# Mutational analysis of a helical minibinder against HPr

The binding site on the phosphocarrier protein HPr from Planctomycetota combines flexible, nonpolar methionines with a histidine and side chains of opposite charge. A binder must cover the nonpolar surface without crowding it, while giving the polar groups suitable partners. All structures and binding effects described here were predicted by computation, with no experimental measurement.

Target sequence: MPTRIKERQVSESSYEIEVEVRNPEGLHMRPAMQFVDLANTFDAEISVSNQDTTVDAKSIMQMTMLAATCGTRLTIRAEGVDARKAIDSLQELLDQIVSDVSSQSGVGQKDDG

Starting binder: SDDEEALELIFESMRYMMKKIKESGRNRAAVKEYYRALAEKIERFAAEAGEEYSDEFKRIKERMKRYIDKILAAQ

Predicted complex (target, then binder):
């Protein structure tokens, strides 16, 4: 099942999607940094919300506050020139993170032991 | 790996720091103290890490500093 639960256009240049974190480890440091770095490439204001907290998707510091464990529902909102591209790209990244549970342990993972 | 474990520890430490900053109502002295403590830990990790991780840790510290400077300036 894709991570996107629903999508809506909030205004002329504002979009939001709701996604669910489905990987057991959640949005831990590596995927959080990938998300933040990708968000920083777009000319749009991008926020992420759980039930209690809304944070700036371009700030790794704020992103730590989400505590996005498996099963957490997140709303990603983007507004600006690149809003649609941002939403599509960020959803694609989340789909990769969530559906590839082994990527941290099997791909790009270094084992010093 | 040791460097990957350090990365995750940094993430958890940042989460803890952000929680404490939120609880303290942005007390300037407390915020600076939390920043200094975590920055020092990151510097130690960077000093012991391989090149790729060391650069990554330093970038994380720089992002943290910019955020801390921003919130202190806003108050």
């Amino acid at each position: 099942m894709p991570t996107r639960i629903k999508e809506r256009q909030v205004s002329e240049s504002s979009y939001e999607i709701e996604v669910e974190v489905r990987n057991p480890e959640g949005l831990h440091m590596r995927p959080a940094m990938q998300f933040v770095d990708l968000a920083n490439t777009f000319d749009a204001e991008i926020s992420v919300s759980n039930q209690d907290t809304t944070v700036d998707a371009k700030s790794i510091m704020q992103m730590t506050m989400l505590a996005a464990t498996c099963g957490t529902r997140l709303t990603i909102r983007a507004e600006g020139v690149d809003a649609r591209k941002a939403i599509d790209s960020l959803q694609e990244l989340l789909d990769q993170i969530v559906s590839d549970v082994s990527s941290q342990s099997g791909v790009g993972q270094k084992d010093d032991g | 790996s040791d460097d990957e474990e350090a990365l995750e520890l940094i993430f958890e430490s940042m989460r803890y720091m952000m929680k404490k900053i939120k609880e303290s109502g942005r007390n300037r002295a407390a915020v600076k103290e939390y920043y200094r403590a975590l920055a020092e830990k990151i510097e130690r990790f960077a000093a012991e890490a391989g090149e790729e991780y060391s650069d990554e840790f330093k970038r994380i510290k720089e992002r943290m500093k910019r955020y801390i400077d921003k919130i202190l300036a806003a108050q």

The 75-residue binder began with helices 1 and 3 facing a site that included target H28, M29, R30, M33, D37, I60, M61, T64 and M65. Each variant was made from and compared with the current lead, initially the starting design. All mutations were in the binder.

## M14->F/E56->D/M64->Q

This variant ranked far lower and had no reliable pose. Binder M14 had touched target M29, I60, M61 and T64, binder E56 had paired with target R30, and binder M64 had rested on target M61. The mutations added a rigid ring, shortened an acid and made a nonpolar contact polar, but their effects could not be separated.

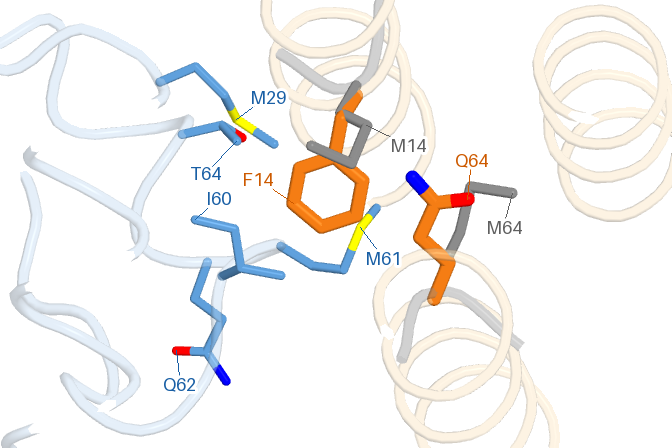
M14->F and M64->Q are overlaid on the earlier pose near target M29, I60, M61 and T64, with old side chains gray, new ones orange and target residues blue. The close-ups each come from a single predicted structure, whose polar contacts are dashed; the text goes by what most predictions agree on, which may be fewer bonds.

## F11->V/M14->S/R15->I

Predicted binding was much weaker, and the binder could not be placed with confidence. Binder F11 and M14 had covered target M29 and T64, while binder R15 had hydrogen-bonded to the backbone of T64. Losing both nonpolar surface and a hydrogen-bond donor may have left helix 1 poorly anchored.

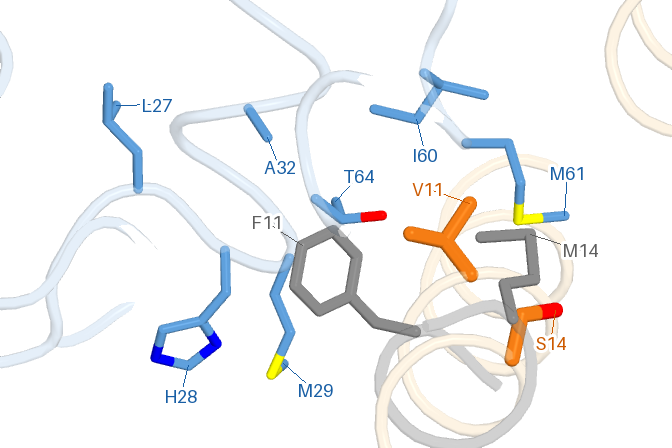
F11->V and M14->S are shown near target H28, M29, A32 and T64.

## L38->I

L38->I was predicted to be strongly beneficial and became the current lead. Neither side chain at this helix 2 position touched the target consistently. New salt bridges nevertheless joined binder E52 to target R30 and binder R59 to target D37. The β-branched isoleucine may have adjusted packing within the binder and thereby repositioned helix 3.

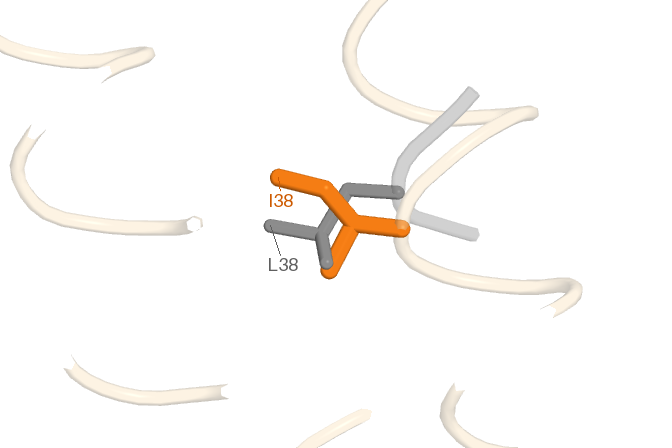
L38->I is shown, with no target residue close enough to draw.

## M14->F

Alone, M14->F ranked far lower and left the binding mode uncertain. Binder M14 had lain against target M29, M61 and T64. Both side chains are nonpolar, so the likelier problem was shape: a rigid ring cannot bend around its neighbours as methionine can.

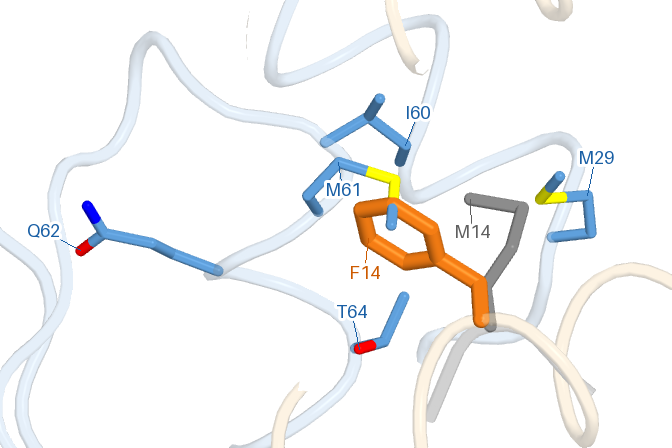
M14->F is overlaid on the earlier pose near target M29, I60, M61 and T64.

## I10->V/F11->G/E56->D

Predicted binding was stronger, and this variant became the current lead. Binder F11 had contacted target M29, A32 and T64, whereas glycine only grazed M29 and T64, and V10 lost the marginal contact of I10 with target M29. Binder D56 kept the salt bridge to target R30 and touched target M33. Packing also appeared between binder E8 and target M29, binder R15 and target M65, and binder E52 and target R30. Smaller side chains may have let the helices settle differently, although no single mutation could be credited.

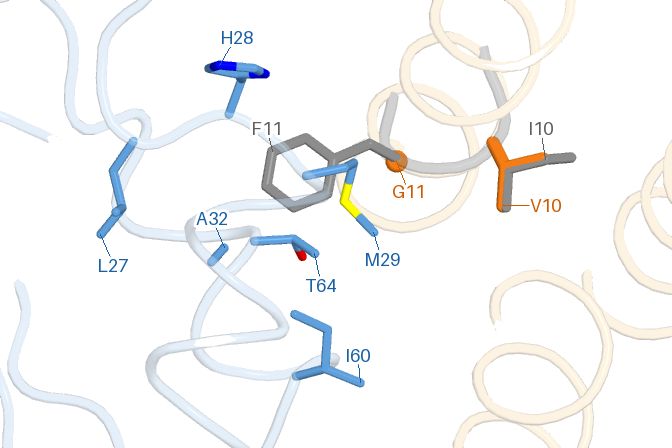
F11->G and I10->V are shown near target H28, M29, A32 and T64.

## M14->F

In the G11 background, M14->F was predicted to be deleterious. Binder F14 contacted target M61 and T64 in place of M29 and M61. Binder L7 gained target M33, but binder R15 lost target M65, suggesting that the ring shifted helix 1. The current lead kept M14.

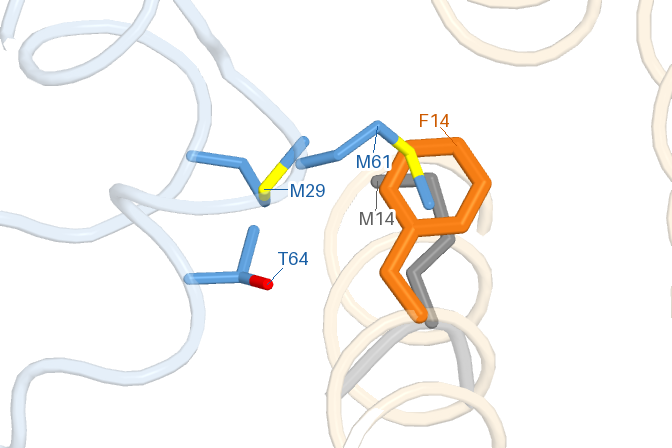
M14->F is shown near target M29, M61 and T64.

## D56->E/I60->V/R63->L

These mutations made predicted binding much weaker. Binder E56 still paired with target R30 but lost target M33, and binder V60 still touched target M29 and M33. Binder L63 stayed on target I60 but, being uncharged, gave up the salt bridge to target D37, a plausible contributor to the decline. Packing of binder R15 on target M65 and binder E52 on target R30 also disappeared.

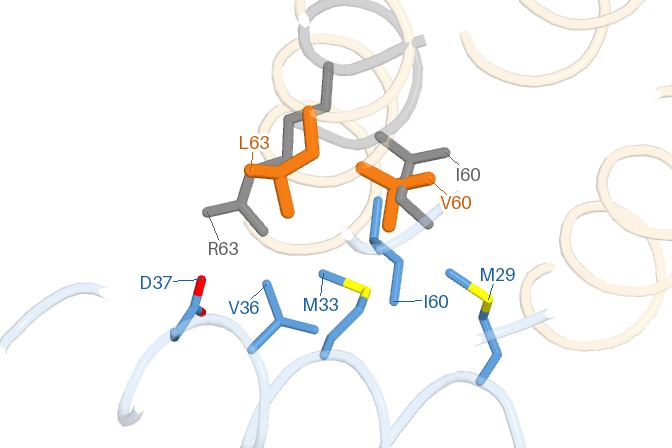
R63->L and I60->V are shown near target M29, M33, D37 and I60.

## E8->N/K20->A/I60->L

The variant ranked higher and replaced the current lead. Binder N8 kept the hydrogen bond to the backbone of target M29 and still lay against target H28, whose hydrogen bond passed from binder E8 to E4. Binder L60 retained target M29 and M33 and also reached target I60, suggesting a better fit to this nonpolar patch. Binder position 20 had no persistent contact before or after, and binder M14 lost target M29. The gain could be assigned only to the combination.

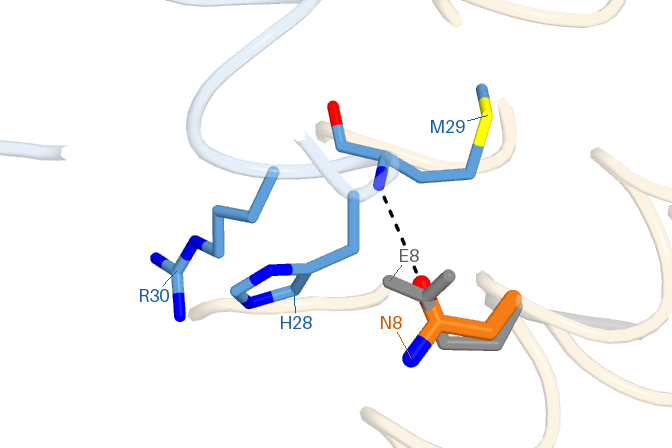
E8->N is shown near target H28, M29 and R30.

## G11->W

G11->W was predicted to be strongly deleterious. Where glycine had scarcely met the target, tryptophan contacted target H28, M29, A32, I60, M63 and T64. However, binder E4 lost its hydrogen bond to target H28, and binder N8 lost its bond to the target M29 backbone. The indole probably displaced the start of helix 1, at a cost that the added packing did not repay.

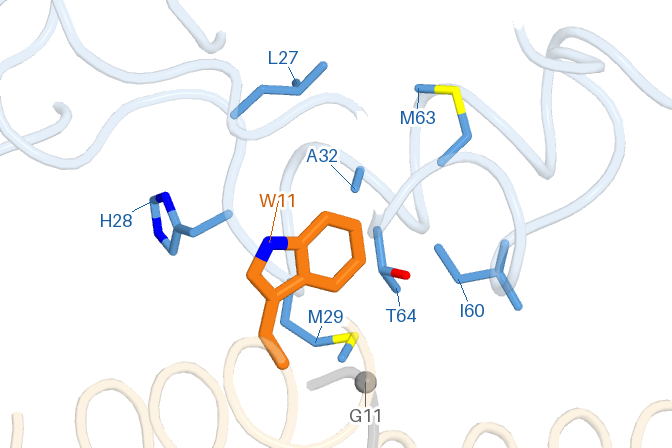
G11->W is shown near target H28, M29, A32, I60, M63 and T64.

## G11->W/M14->F/I71->V

This combination ranked far lower, with no dependable pose. Binder G11 had only brushed the target, M14 had rested on target M61, and I71 had made no stable contact. Each aromatic mutation had been unfavorable alone, so crowding along helix 1 was a plausible cause.

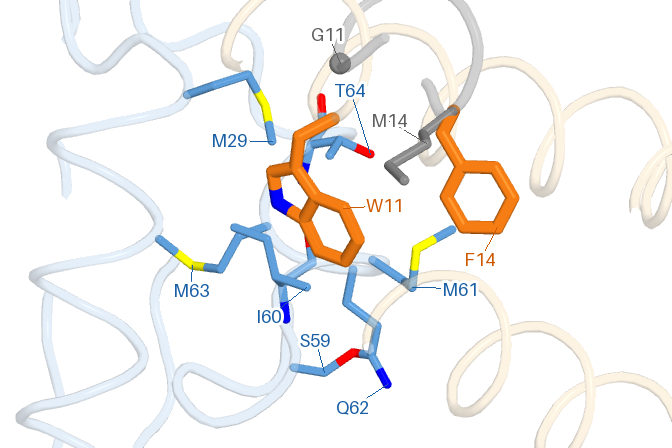
G11->W and M14->F are overlaid on the earlier pose near target M29, I60, M61 and T64.

## M14->F/K19->I/I71->V

Predicted binding fell sharply with these mutations. Binder F14 kept the contact with target M61, binder I19 gained one with target M65, and binder V71, like I71, had no steady partner. These contacts did not explain the loss, although it agreed with the earlier results for F14.

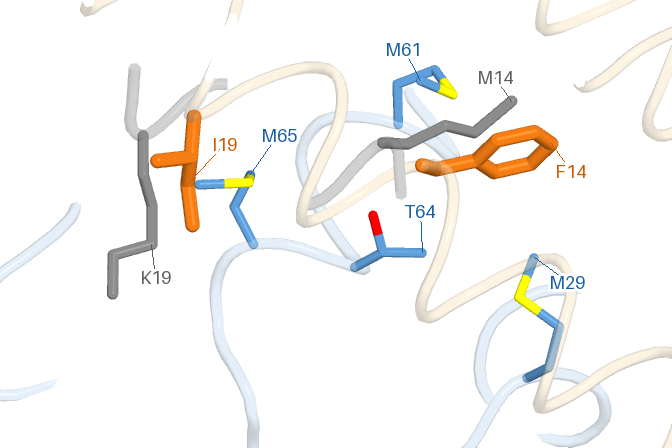
M14->F and K19->I are shown near target M29, M61, T64 and M65.

## M14->L/R59->V/L60->V

The variant ranked far below the current lead and lacked a credible pose. Binder M14 had touched target M61, R59 had paired with target D37, and L60 had spanned target M29, M33 and I60. Valine can supply neither the charge of arginine nor the reach of leucine, which may have undermined helix 3. The effect of M14->L remained unresolved.

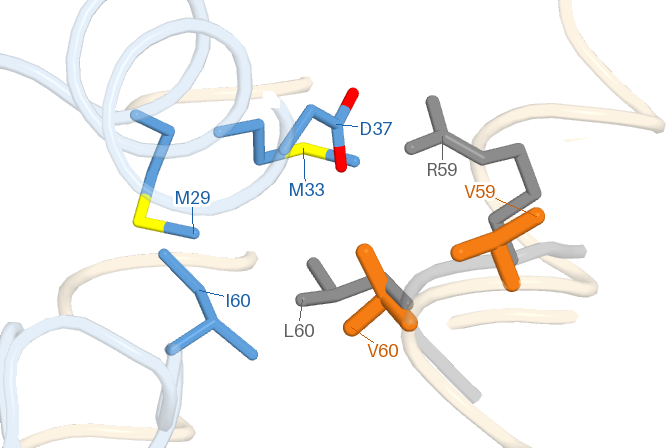
L60->V and R59->V are overlaid on the earlier pose near target M29, M33, D37 and I60.

## E4->M/R15->E/R59->Y

Together these mutations were predicted to be highly deleterious, and no trustworthy complex emerged. Binder E4 had hydrogen-bonded to target H28, R15 had lain on target T64 and M65, and R59 had paired with target D37. Removing polar partners on both helices while reversing a charge probably contributed.

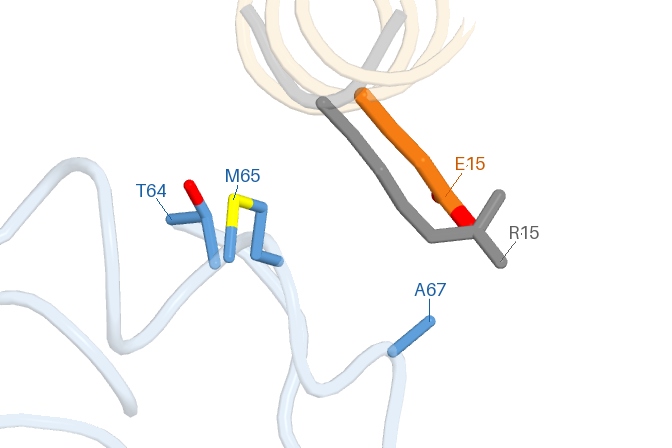
R15->E is shown near target T64, M65 and A67.

## Y67->I

Y67->I gave much weaker predicted binding. Both binder side chains contacted target M61, so the contacts alone did not account for the result. The broad tyrosine ring may have covered the methionine, or supported the binder's own fold, better than isoleucine.

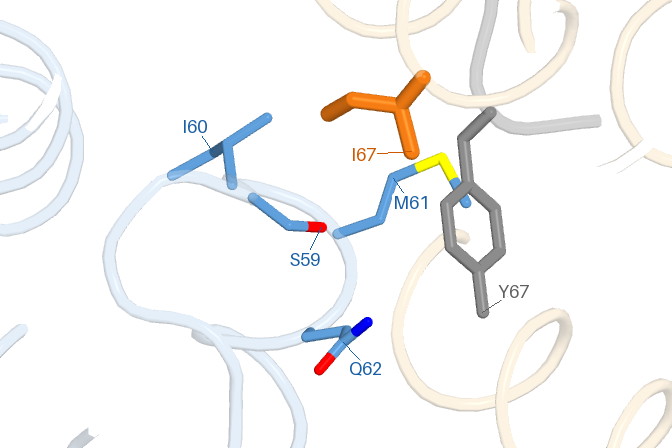
Y67->I is shown near target S59, I60, M61 and Q62.

## K22->I/E52->R/L60->M

This variant ranked far lower, and its placement was unreliable. Binder K22 had grazed target M65, E52 had formed a salt bridge with target R30, and L60 had packed against target M29, M33 and I60. Repulsion between the new arginine and target R30 was a likely factor, though it was not tested alone.

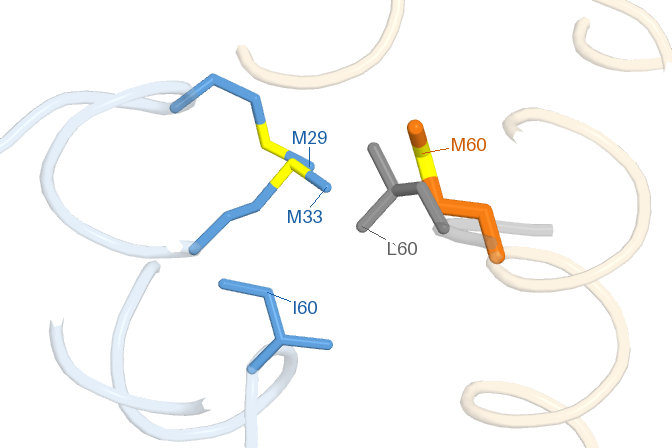
L60->M is shown near target M29, M33 and I60.

## E4->A/G11->N/M14->F

Predicted binding was far weaker, without a well-defined pose. Alanine removed the group with which binder E4 had hydrogen-bonded to target H28, asparagine added polar bulk beside target M29 and T64, and phenylalanine replaced the methionine that had rested on target M61. Any of these could have contributed.

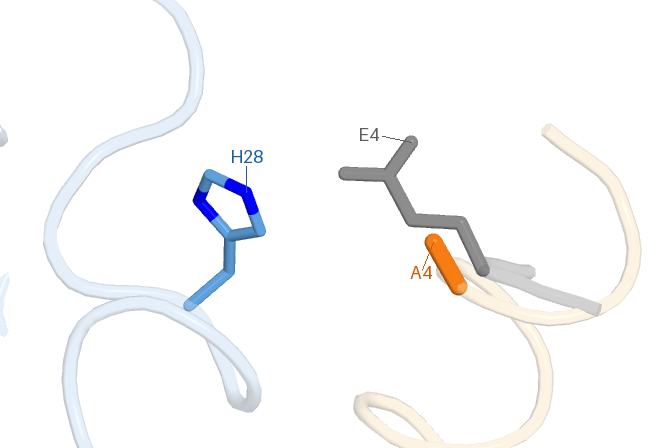
E4->A is overlaid on the earlier pose near target H28.

## Final design and site preferences

The best design carried E8->N/I10->V/F11->G/K20->A/L38->I/E56->D/I60->L. It ranked far above the start, and its interface was predicted with confidence.

Final binder: SDDEEALNLVGESMRYMMKAIKESGRNRAAVKEYYRAIAEKIERFAAEAGEEYSDDFKRLKERMKRYIDKILAAQ

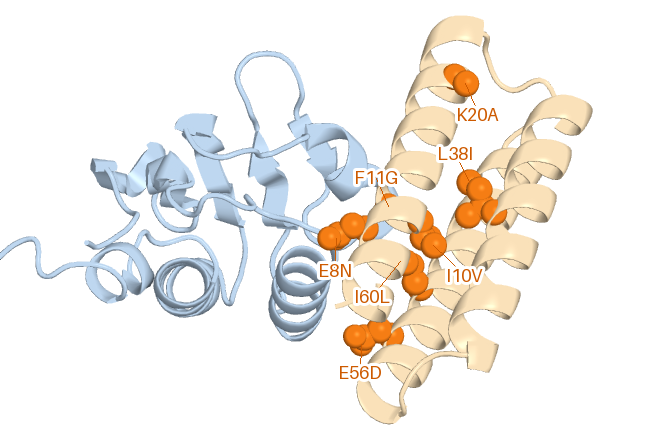
The final complex is shown with the target pale blue, the binder pale orange and side chains that differ from the start as orange spheres.

The predictions favored a nonpolar centre bordered by complementary polar groups. In the best design, binder L7 and L60 covered target M29, with L60 extending to target M33 and I60, while binder M14, M18, M64 and Y67 surrounded target M61. Binder R15 lay along target T64 and M65. Target R30 was met by the acidic binder residues E52 and D56 and by Y53, and target D37 by the basic R59 and R63. Binder E4 and N8 hydrogen-bonded to target H28 and the M29 backbone, respectively.

Single mutations supported flexible methionine over phenylalanine at binder position 14, glycine over tryptophan at 11, tyrosine over isoleucine at 67, and isoleucine over leucine at 38, away from the interface. Combined mutations argued less directly against removing the charged partners of target R30 and D37, losing the hydrogen bond to target H28, or shortening binder position 60 to valine. Overall, the predictions favored preserving these polar pairings and avoiding added aromatic bulk at binder positions 11 and 14, even where it created new contacts.